# Designing a nanobody against a glutaredoxin

The target is a glutaredoxin from Flavobacteriia, and the binder is a nanobody of 120 residues.

Target sequence: MKVVLYGKRGHAYSVAFKNYLKCTDVVFEYKDISIDEQASEHTKMLYGGALKVPTLFVNDKVYLTPTTDEFNSIIKELY

Starting nanobody: EVQLLESGGGEVQPGGSLRLSCAASGFSVDGSFLSWYRQAPGKQREWVSEILEAGSIAYAESVKGRFTISRDNAKNTLYLQMSSLRAEDTAVYYCAKYERLTPNFLELHWGQGTLVTVKP

Modelled complex:
Amino acid sequence: MKVVLYGKRGHAYSVAFKNYLKCTDVVFEYKDISIDEQASEHTKMLYGGALKVPTLFVNDKVYLTPTTDEFNSIIKELY
Amino acid sequence: EVQLLESGGGEVQPGGSLRLSCAASGFSVDGSFLSWYRQAPGKQREWVSEILEAGSIAYAESVKGRFTISRDNAKNTLYLQMSSLRAEDTAVYYCAKYERLTPNFLELHWGQGTLVTVKP
Repeated sequence: MKVVLYGKRGHAYSVAFKNYLKCTDVVFEYKDISIDEQASEHTKMLYGGALKVPTLFVNDKVYLTPTTDEFNSIIKELY
Repeated sequence: EVQLLESGGGEVQPGGSLRLSCAASGFSVDGSFLSWYRQAPGKQREWVSEILEAGSIAYAESVKGRFTISRDNAKNTLYLQMSSLRAEDTAVYYCAKYERLTPNFLELHWGQGTLVTVKP
């Protein structure tokens, strides 16, 4: 199982989702698109040229800017 | 059924070139969201390049100017032309298709991979 979160420092949902994952047993990677050039370029392509966050990757699934309710539901299915 | 089959990997000297192919079936490469990823030994799989449904192209910074993604709609095949290869390009290269289930939810479909080894 592989979980990756793209976020940005100072972005409310990015910070909230990162902190939520830190409080779980889910092993995840966090990438800050303001400093990670590959994640930034990848984000632009996922959003048609825009630098939007957060983006959640769970195995083969990609969730673009999930809501808090969507995020919570996705993470709960991992337990 | 979506299927992706990579080929064209092999051993190459530094500075050399290879063209990877990804034969697609079960869908048309024309208008599809397709990418190349790679996984070096002991590393996580990383994004390399992609082409969007409408044809826009992007590259990871580490390969810009050296790699070119393209597709041949008549052969239903995605390509990655690699040049100026370096030892750090050694990896298993994967073709992937993003299936857009909704505007905000995508699912990746992977090929089996083809090994590229750049000898020191």

The site on the target has two main parts: a helix bearing Gln38, Glu41, His42, Met45 and Leu46, and a strand running from Lys61 to Leu64, flanked by Asp60 and Thr65, with Glu70 nearby. The starting nanobody meets the helix mainly with its framework and its first two binding loops, CDR1 and CDR2. Its third loop, CDR3, pairs with the strand through backbone hydrogen bonds.

Residues are numbered sequentially along each chain, without an antibody numbering scheme. All structures and binding effects described here are computed, not measured.

## A58L

Problem: Would A58L hurt the binder's grip on the target?

Solution: Yes, it is predicted to weaken binding. In CDR2, Ala58 rests against the target's Met45. The leucine design cannot be placed reliably on the target, so its contacts are unknown, but the larger side chain may crowd the methionine.

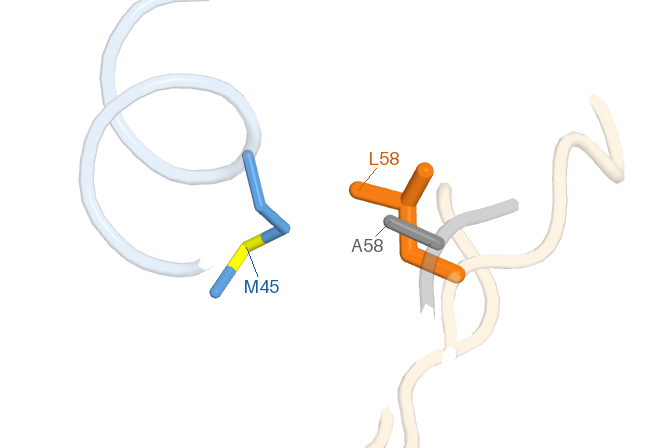
A58L beside target Met45, with the old side chain gray, the new one orange and the target blue. Only one of the repeated predictions is pictured each time, with dashes for its possible hydrogen bonds; the description keeps to bonds found in a majority of the models.

## F33L

Problem: Rank F33L against the starting design: which binds more strongly?

Solution: The starting design, by a wide predicted margin. Phe33 in CDR1 lies against target Leu46, and no dependable pose emerges with leucine. Both side chains are hydrophobic, which suggests that the size or flat face of the ring matters.

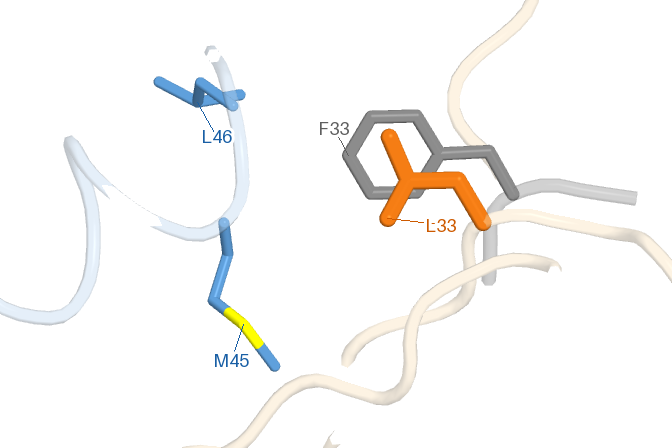
F33L with target Met45 and Leu46.

## L52F and Y59E

Problem: Does the design with L52F and Y59E lose affinity?

Solution: Yes, predicted affinity falls sharply. In CDR2, Leu52 contacts target Met45, while Tyr59 only grazes target Glu41. The new pose is uncertain. Phenylalanine might be too bulky, or the new glutamate might repel Glu41, but the two effects cannot be separated.

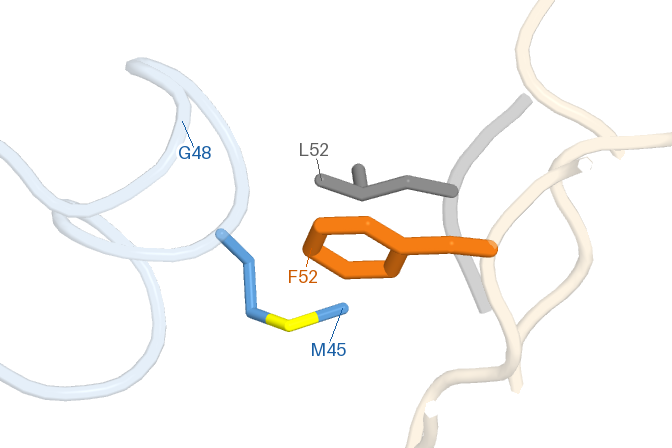
L52F with target Met45 and Gly48.

## E107R

Problem: What consequence does E107R have for binding?

Solution: Essentially none is predicted, and the starting design stays. Glu107 in CDR3 forms a salt bridge with target Lys61, whereas arginine merely brushes target Asp60. The bridge apparently adds little, as is common for charge pairs that compete with water.

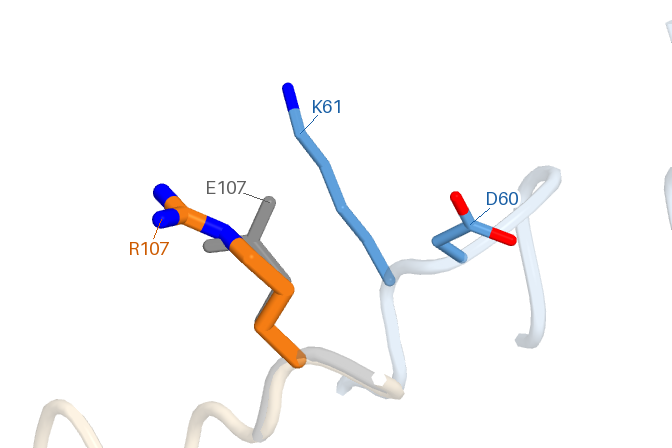
E107R with target Asp60 and Lys61.

## F33Y and F105Y

Problem: What are F33Y and F105Y likely to do to binding?

Solution: Likely nothing: predicted binding is about the same, and neither is kept. Binder position 33 trades contact with target Leu46 for a hydrogen bond to the Met45 backbone. In CDR3, Tyr105 lies against target Lys61 and Tyr63 as phenylalanine does. Elsewhere, binder Gln44 gains a hydrogen bond to target Lys2, and binder Asn104 loses its packing against target Leu64. These exchanges may roughly cancel.

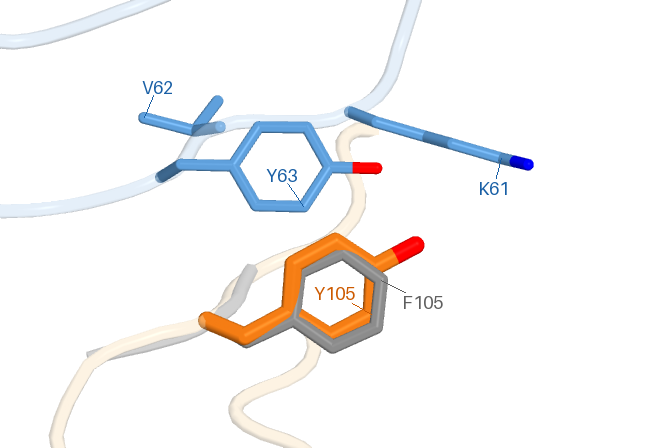
F105Y with target Lys61, Val62 and Tyr63.

## F33W and N104R

Problem: Would F33W with N104R loosen the binder's hold?

Solution: No, the pair is predicted to improve it, and this becomes the best design so far. Binder Trp33 keeps the contact with target Leu46, using a larger ring. In CDR3, Asn104 hydrogen-bonds to target Leu64 and Thr65. Arginine bonds to the backbone of both and also reaches target Glu70 to form a salt bridge.

Nearby, binder Leu101 gains contact with target Lys61, binder Phe105 shifts from Lys61 to Glu70, and binder Leu108 stops packing against target Asp60. The larger ring and the new bridge are both plausible contributors, but neither is tested alone.

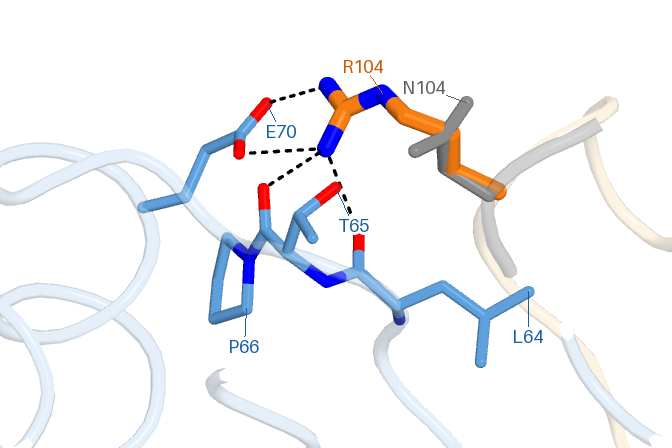
N104R with target Leu64, Thr65, Pro66 and Glu70.

## S56D and F105V

Problem: Rank S56D with F105V against the best design so far: which binds more strongly?

Solution: The new design is predicted to be stronger, and both substitutions carry forward. Ser56 in CDR2 has no lasting contact, and aspartate only skims target Met45. Binder Val105 keeps phenylalanine's contact with target Tyr63 but gives up Glu70. The contacts do not readily explain the gain.

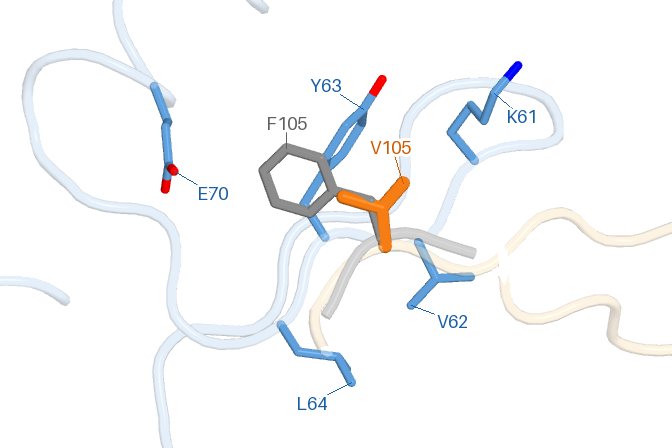
F105V with target Lys61 to Leu64 and Glu70.

## R104A and L106Y

Problem: Does combining R104A and L106Y cost affinity?

Solution: Yes, the computed loss is large. Binder Ala104 retains the backbone pairing with target Leu64 but loses arginine's other hydrogen bonds and its bridge to Glu70. Also in CDR3, Leu106 nestles against target Val62 and Leu64. Tyrosine keeps the backbone bond to Val62, but packs only against Leu64. Either loss could be responsible.

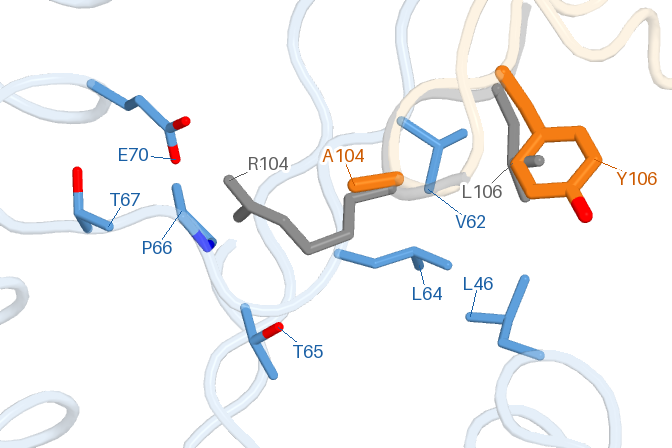
R104A and L106Y with target residues including Val62, Leu64, Thr65 and Glu70.

## L108N

Problem: What effect does L108N have on binding?

Solution: Predicted binding becomes weaker. Leu108 in CDR3 makes a backbone hydrogen bond with target Asp60 and leans on target Val62. Asparagine preserves only the hydrogen bond. Because this substitution comes alone, it points to the value of the hydrophobic contact.

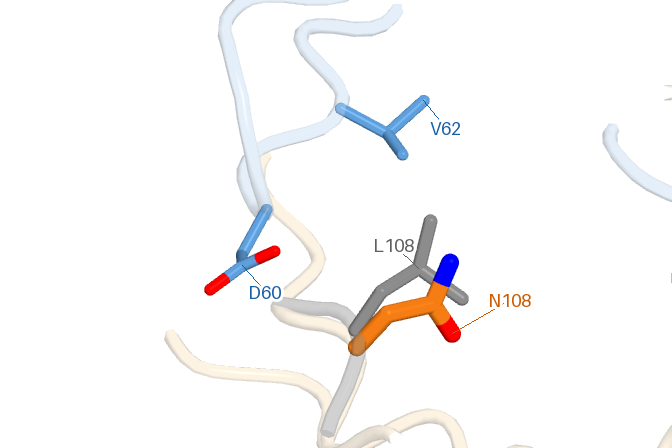
L108N with target Asp60 and Val62.

## V105W

Problem: What is V105W likely to do to binding?

Solution: It is expected to diminish it. Binder Val105 touches target Tyr63, and tryptophan adds Glu70. Binder Gln44 also gains a hydrogen bond to target Glu29, and binder Trp47 a contact with target Met45. More contacts evidently need not mean a better design. A large ring may simply fit beside this strand less comfortably than valine.

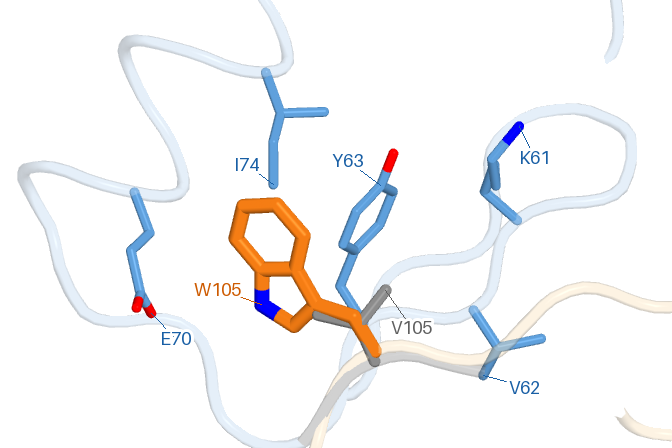
V105W with target residues including Tyr63, Glu70 and Ile74.

## V105T and L108N

Problem: Would V105T with L108N hurt the binder's grip?

Solution: Yes, it is predicted to weaken greatly. Binder Thr105 still meets target Tyr63, while Asn108 again loses target Val62. Binder Tyr98 loses target Leu46, although binder Glu46 and Trp47 gain contacts with the helix. The drop exceeds that of L108N alone, suggesting that, at least in this pairing, threonine's hydroxyl is a poor replacement for valine's methyl group.

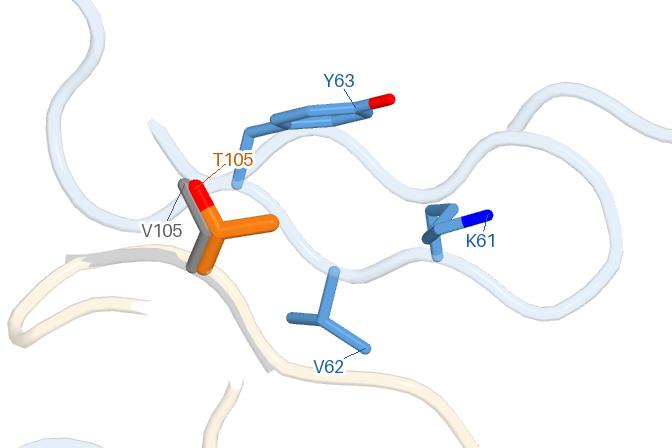
V105T with target Lys61, Val62 and Tyr63.

## L52T and L108Q

Problem: Which binds more strongly, the design with L52T and L108Q or the best design so far?

Solution: The best design so far is predicted to bind more strongly. Like the leucines they replace, binder Thr52 touches target Met45, and Gln108 touches target Val62 and bonds to Asp60. With the partners unchanged, the cost may come from setting polar groups against hydrophobic side chains.

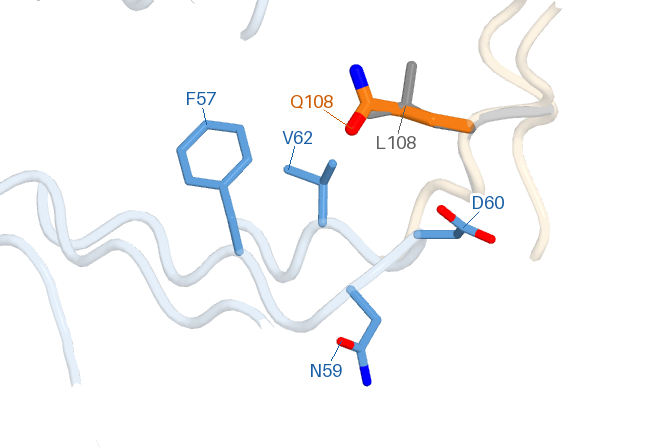
L108Q with target Phe57, Asn59, Asp60 and Val62.

## L106Q and L108N

Problem: Does the design with L106Q and L108N lose affinity?

Solution: Yes, modelled affinity drops steeply. Both binder leucines cover target Val62, and Leu106 also reaches target Leu64. With polar residues at both positions, no trustworthy pose is found. This is consistent with CDR3 relying on hydrophobic side chains to settle along the strand.

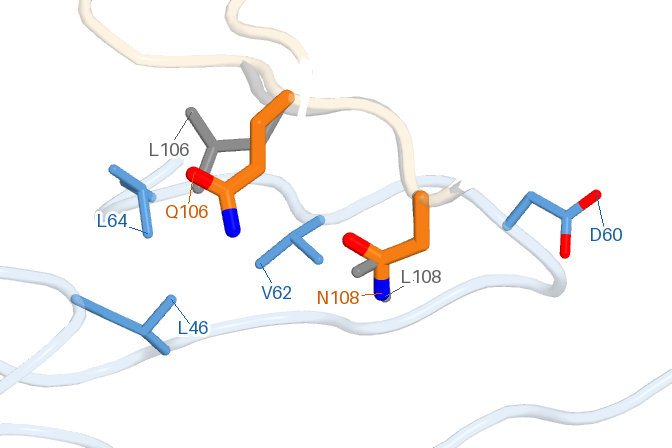
L106Q and L108N with target Leu46, Asp60, Val62 and Leu64.

## Y59N and L106W

Problem: What consequence do Y59N and L106W have for binding?

Solution: It is predicted to become much weaker. Binder position 59 stays in glancing contact with target Glu41. Binder Trp106 keeps its backbone bond and its contact with target Leu64, but no longer packs against Val62. A new contact between binder Trp33 and target Met45 does not compensate. The resemblance to L106Y suggests a poor fit for rings, though Y59N may contribute.

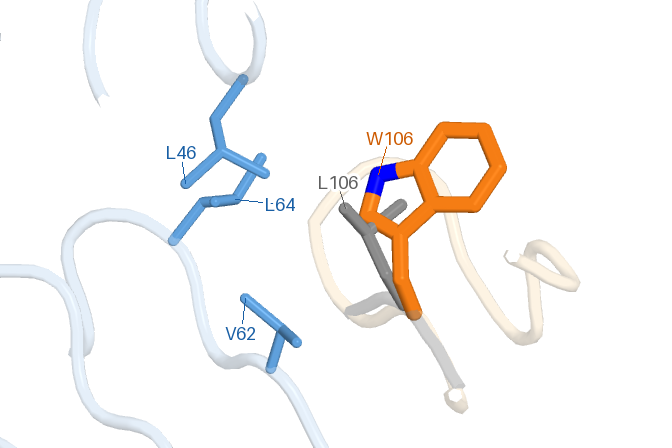
L106W with target Leu46, Val62 and Leu64.

## R100E and E107V

Problem: What are R100E and E107V likely to do to binding?

Solution: They are expected to reduce it. Arg100 in CDR3 lightly touches target Leu64, and glutamate makes no stable contact. Binder Val107 stays against target Lys61 but cannot form the salt bridge. Since E107R loses that bridge at no clear cost in the starting design, the bridge alone is a doubtful explanation.

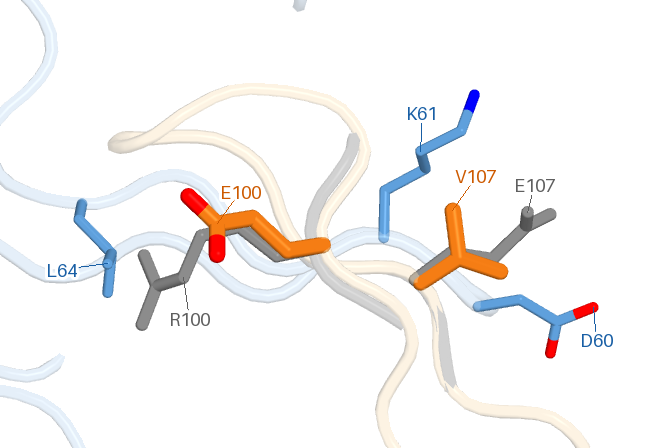
R100E and E107V with target Asp60, Lys61 and Leu64.

## A58G

Problem: Would A58G weaken the binder's hold?

Solution: No, it is predicted to strengthen it, giving a new best design so far. Without alanine's methyl group, binder position 58 scarcely reaches target Met45, while the framework's Trp47 gains contact with that methionine. Glycine may make room for a better fit, which agrees with the poorer result for leucine here.

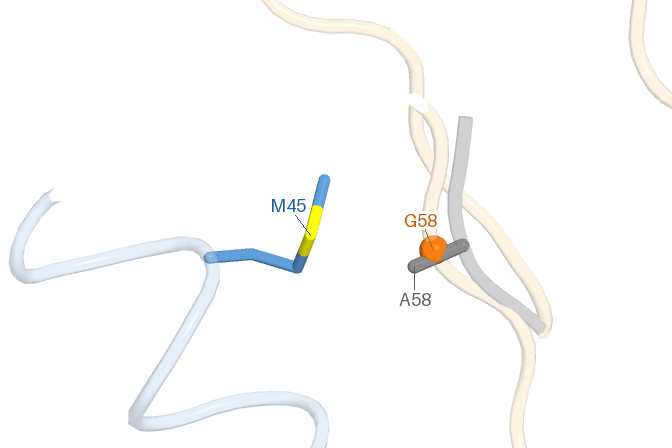
A58G with target Met45.

## Y59W and L108Y

Problem: Rank Y59W with L108Y against the best design so far: which binds more strongly?

Solution: The best design so far is predicted to be far stronger. Binder Trp59, like tyrosine, hardly meets target Glu41. Binder Tyr108 keeps leucine's contacts and adds packing against target Phe57 and Asp60, while binder Arg45 loses a backbone hydrogen bond to target Lys2. Added bulk may shift the binder, but the contacts do not explain so large a drop.

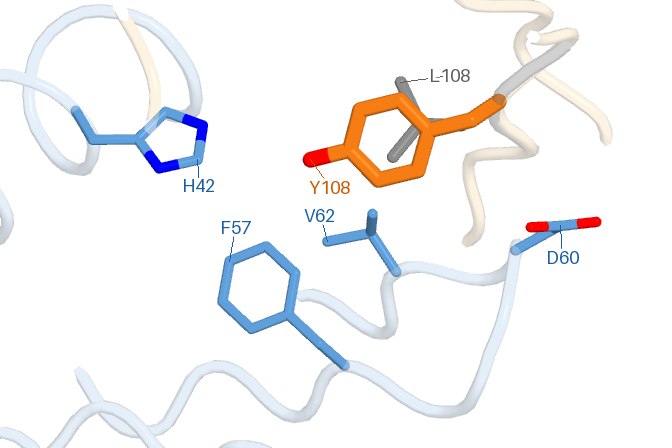
L108Y with target His42, Phe57, Asp60 and Val62.

## L106Y and L108I

Problem: Does pairing L106Y with L108I cost affinity?

Solution: Yes, the predicted loss is large. Binder Ile108 preserves leucine's contacts, but Tyr106 again stops packing against target Val62. Binder Tyr98 also loses target Leu46, and binder Glu107 its bridge to target Lys61. Every design with a ring at 106 fares much worse, although each carries a second substitution.

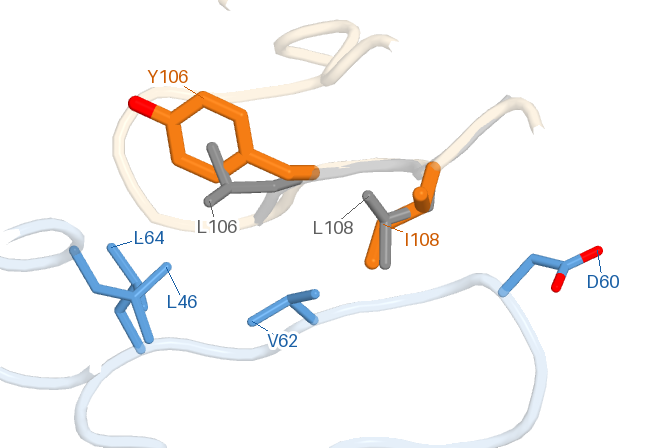
L106Y and L108I with target Leu46, Asp60, Val62 and Leu64.

## E50N and R104L

Problem: What effect do E50N and R104L have on binding?

Solution: Computed binding becomes weaker. In CDR2, Asn50 touches target Met45 as glutamate does. Binder Leu104 keeps the backbone pairing with target Leu64 and rests against it, but gives up arginine's other hydrogen bonds and the Glu70 bridge. The framework also loses contacts with target Lys2 and Glu29, and binder Glu61 approaches the like-charged target Glu41. Any of these changes may contribute.

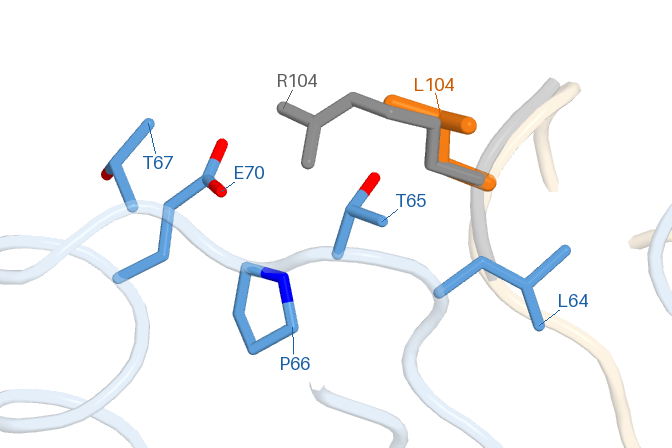
R104L with target Leu64 to Thr67 and Glu70.

## The best design overall

The best design carries F33W, S56D, A58G, N104R and F105V. It is predicted to bind far better than the starting nanobody, and its interface is modelled with confidence.

Final sequence: EVQLLESGGGEVQPGGSLRLSCAASGFSVDGSWLSWYRQAPGKQREWVSEILEAGDIGYAESVKGRFTISRDNAKNTLYLQMSSLRAEDTAVYYCAKYERLTPRVLELHWGQGTLVTVKP

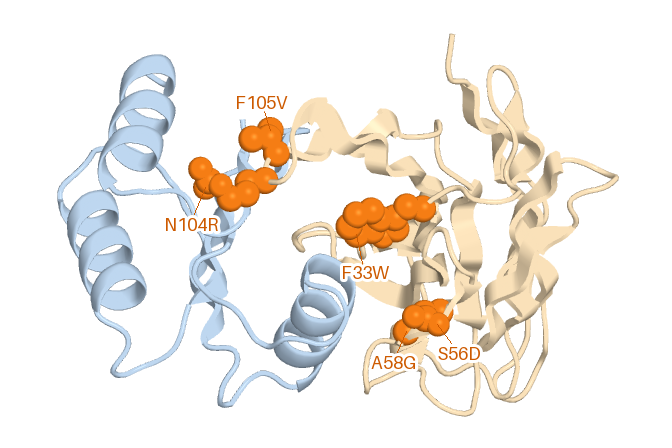
The whole final complex, with the target pale blue, the binder pale orange and side chains that differ from the start as orange spheres.

## What this target wants from a binder

Along the target's strand, the predictions favor backbone pairing from binder positions 104, 106 and 108 to Leu64, Val62 and Asp60. That pairing survives in many weaker designs, so the side chains matter too. The favored set is arginine at 104 to reach target Glu70, compact, nonpolar valine at 105 against target Tyr63, and leucines at 106 and 108 to cover target Val62.

On the helix, they favor an aromatic residue at binder position 33 against target Leu46, and glycine at 58, with Trp47, Glu50 and Leu52 gathered around target Met45. Binder Tyr37 and Tyr98 hydrogen-bond to target His42, although no substitution tests them.

The predictions argue against leucine at binder positions 33 and 58, tryptophan at 105 and asparagine at 108. With less certainty, because the substitutions come in pairs, they also disfavor rings or polar side chains at 52, 106 and 108, threonine at 105, and replacing Tyr59 or Arg104. Overall, they favor side chains that match the size and polarity of the target surface over those that merely touch more of it.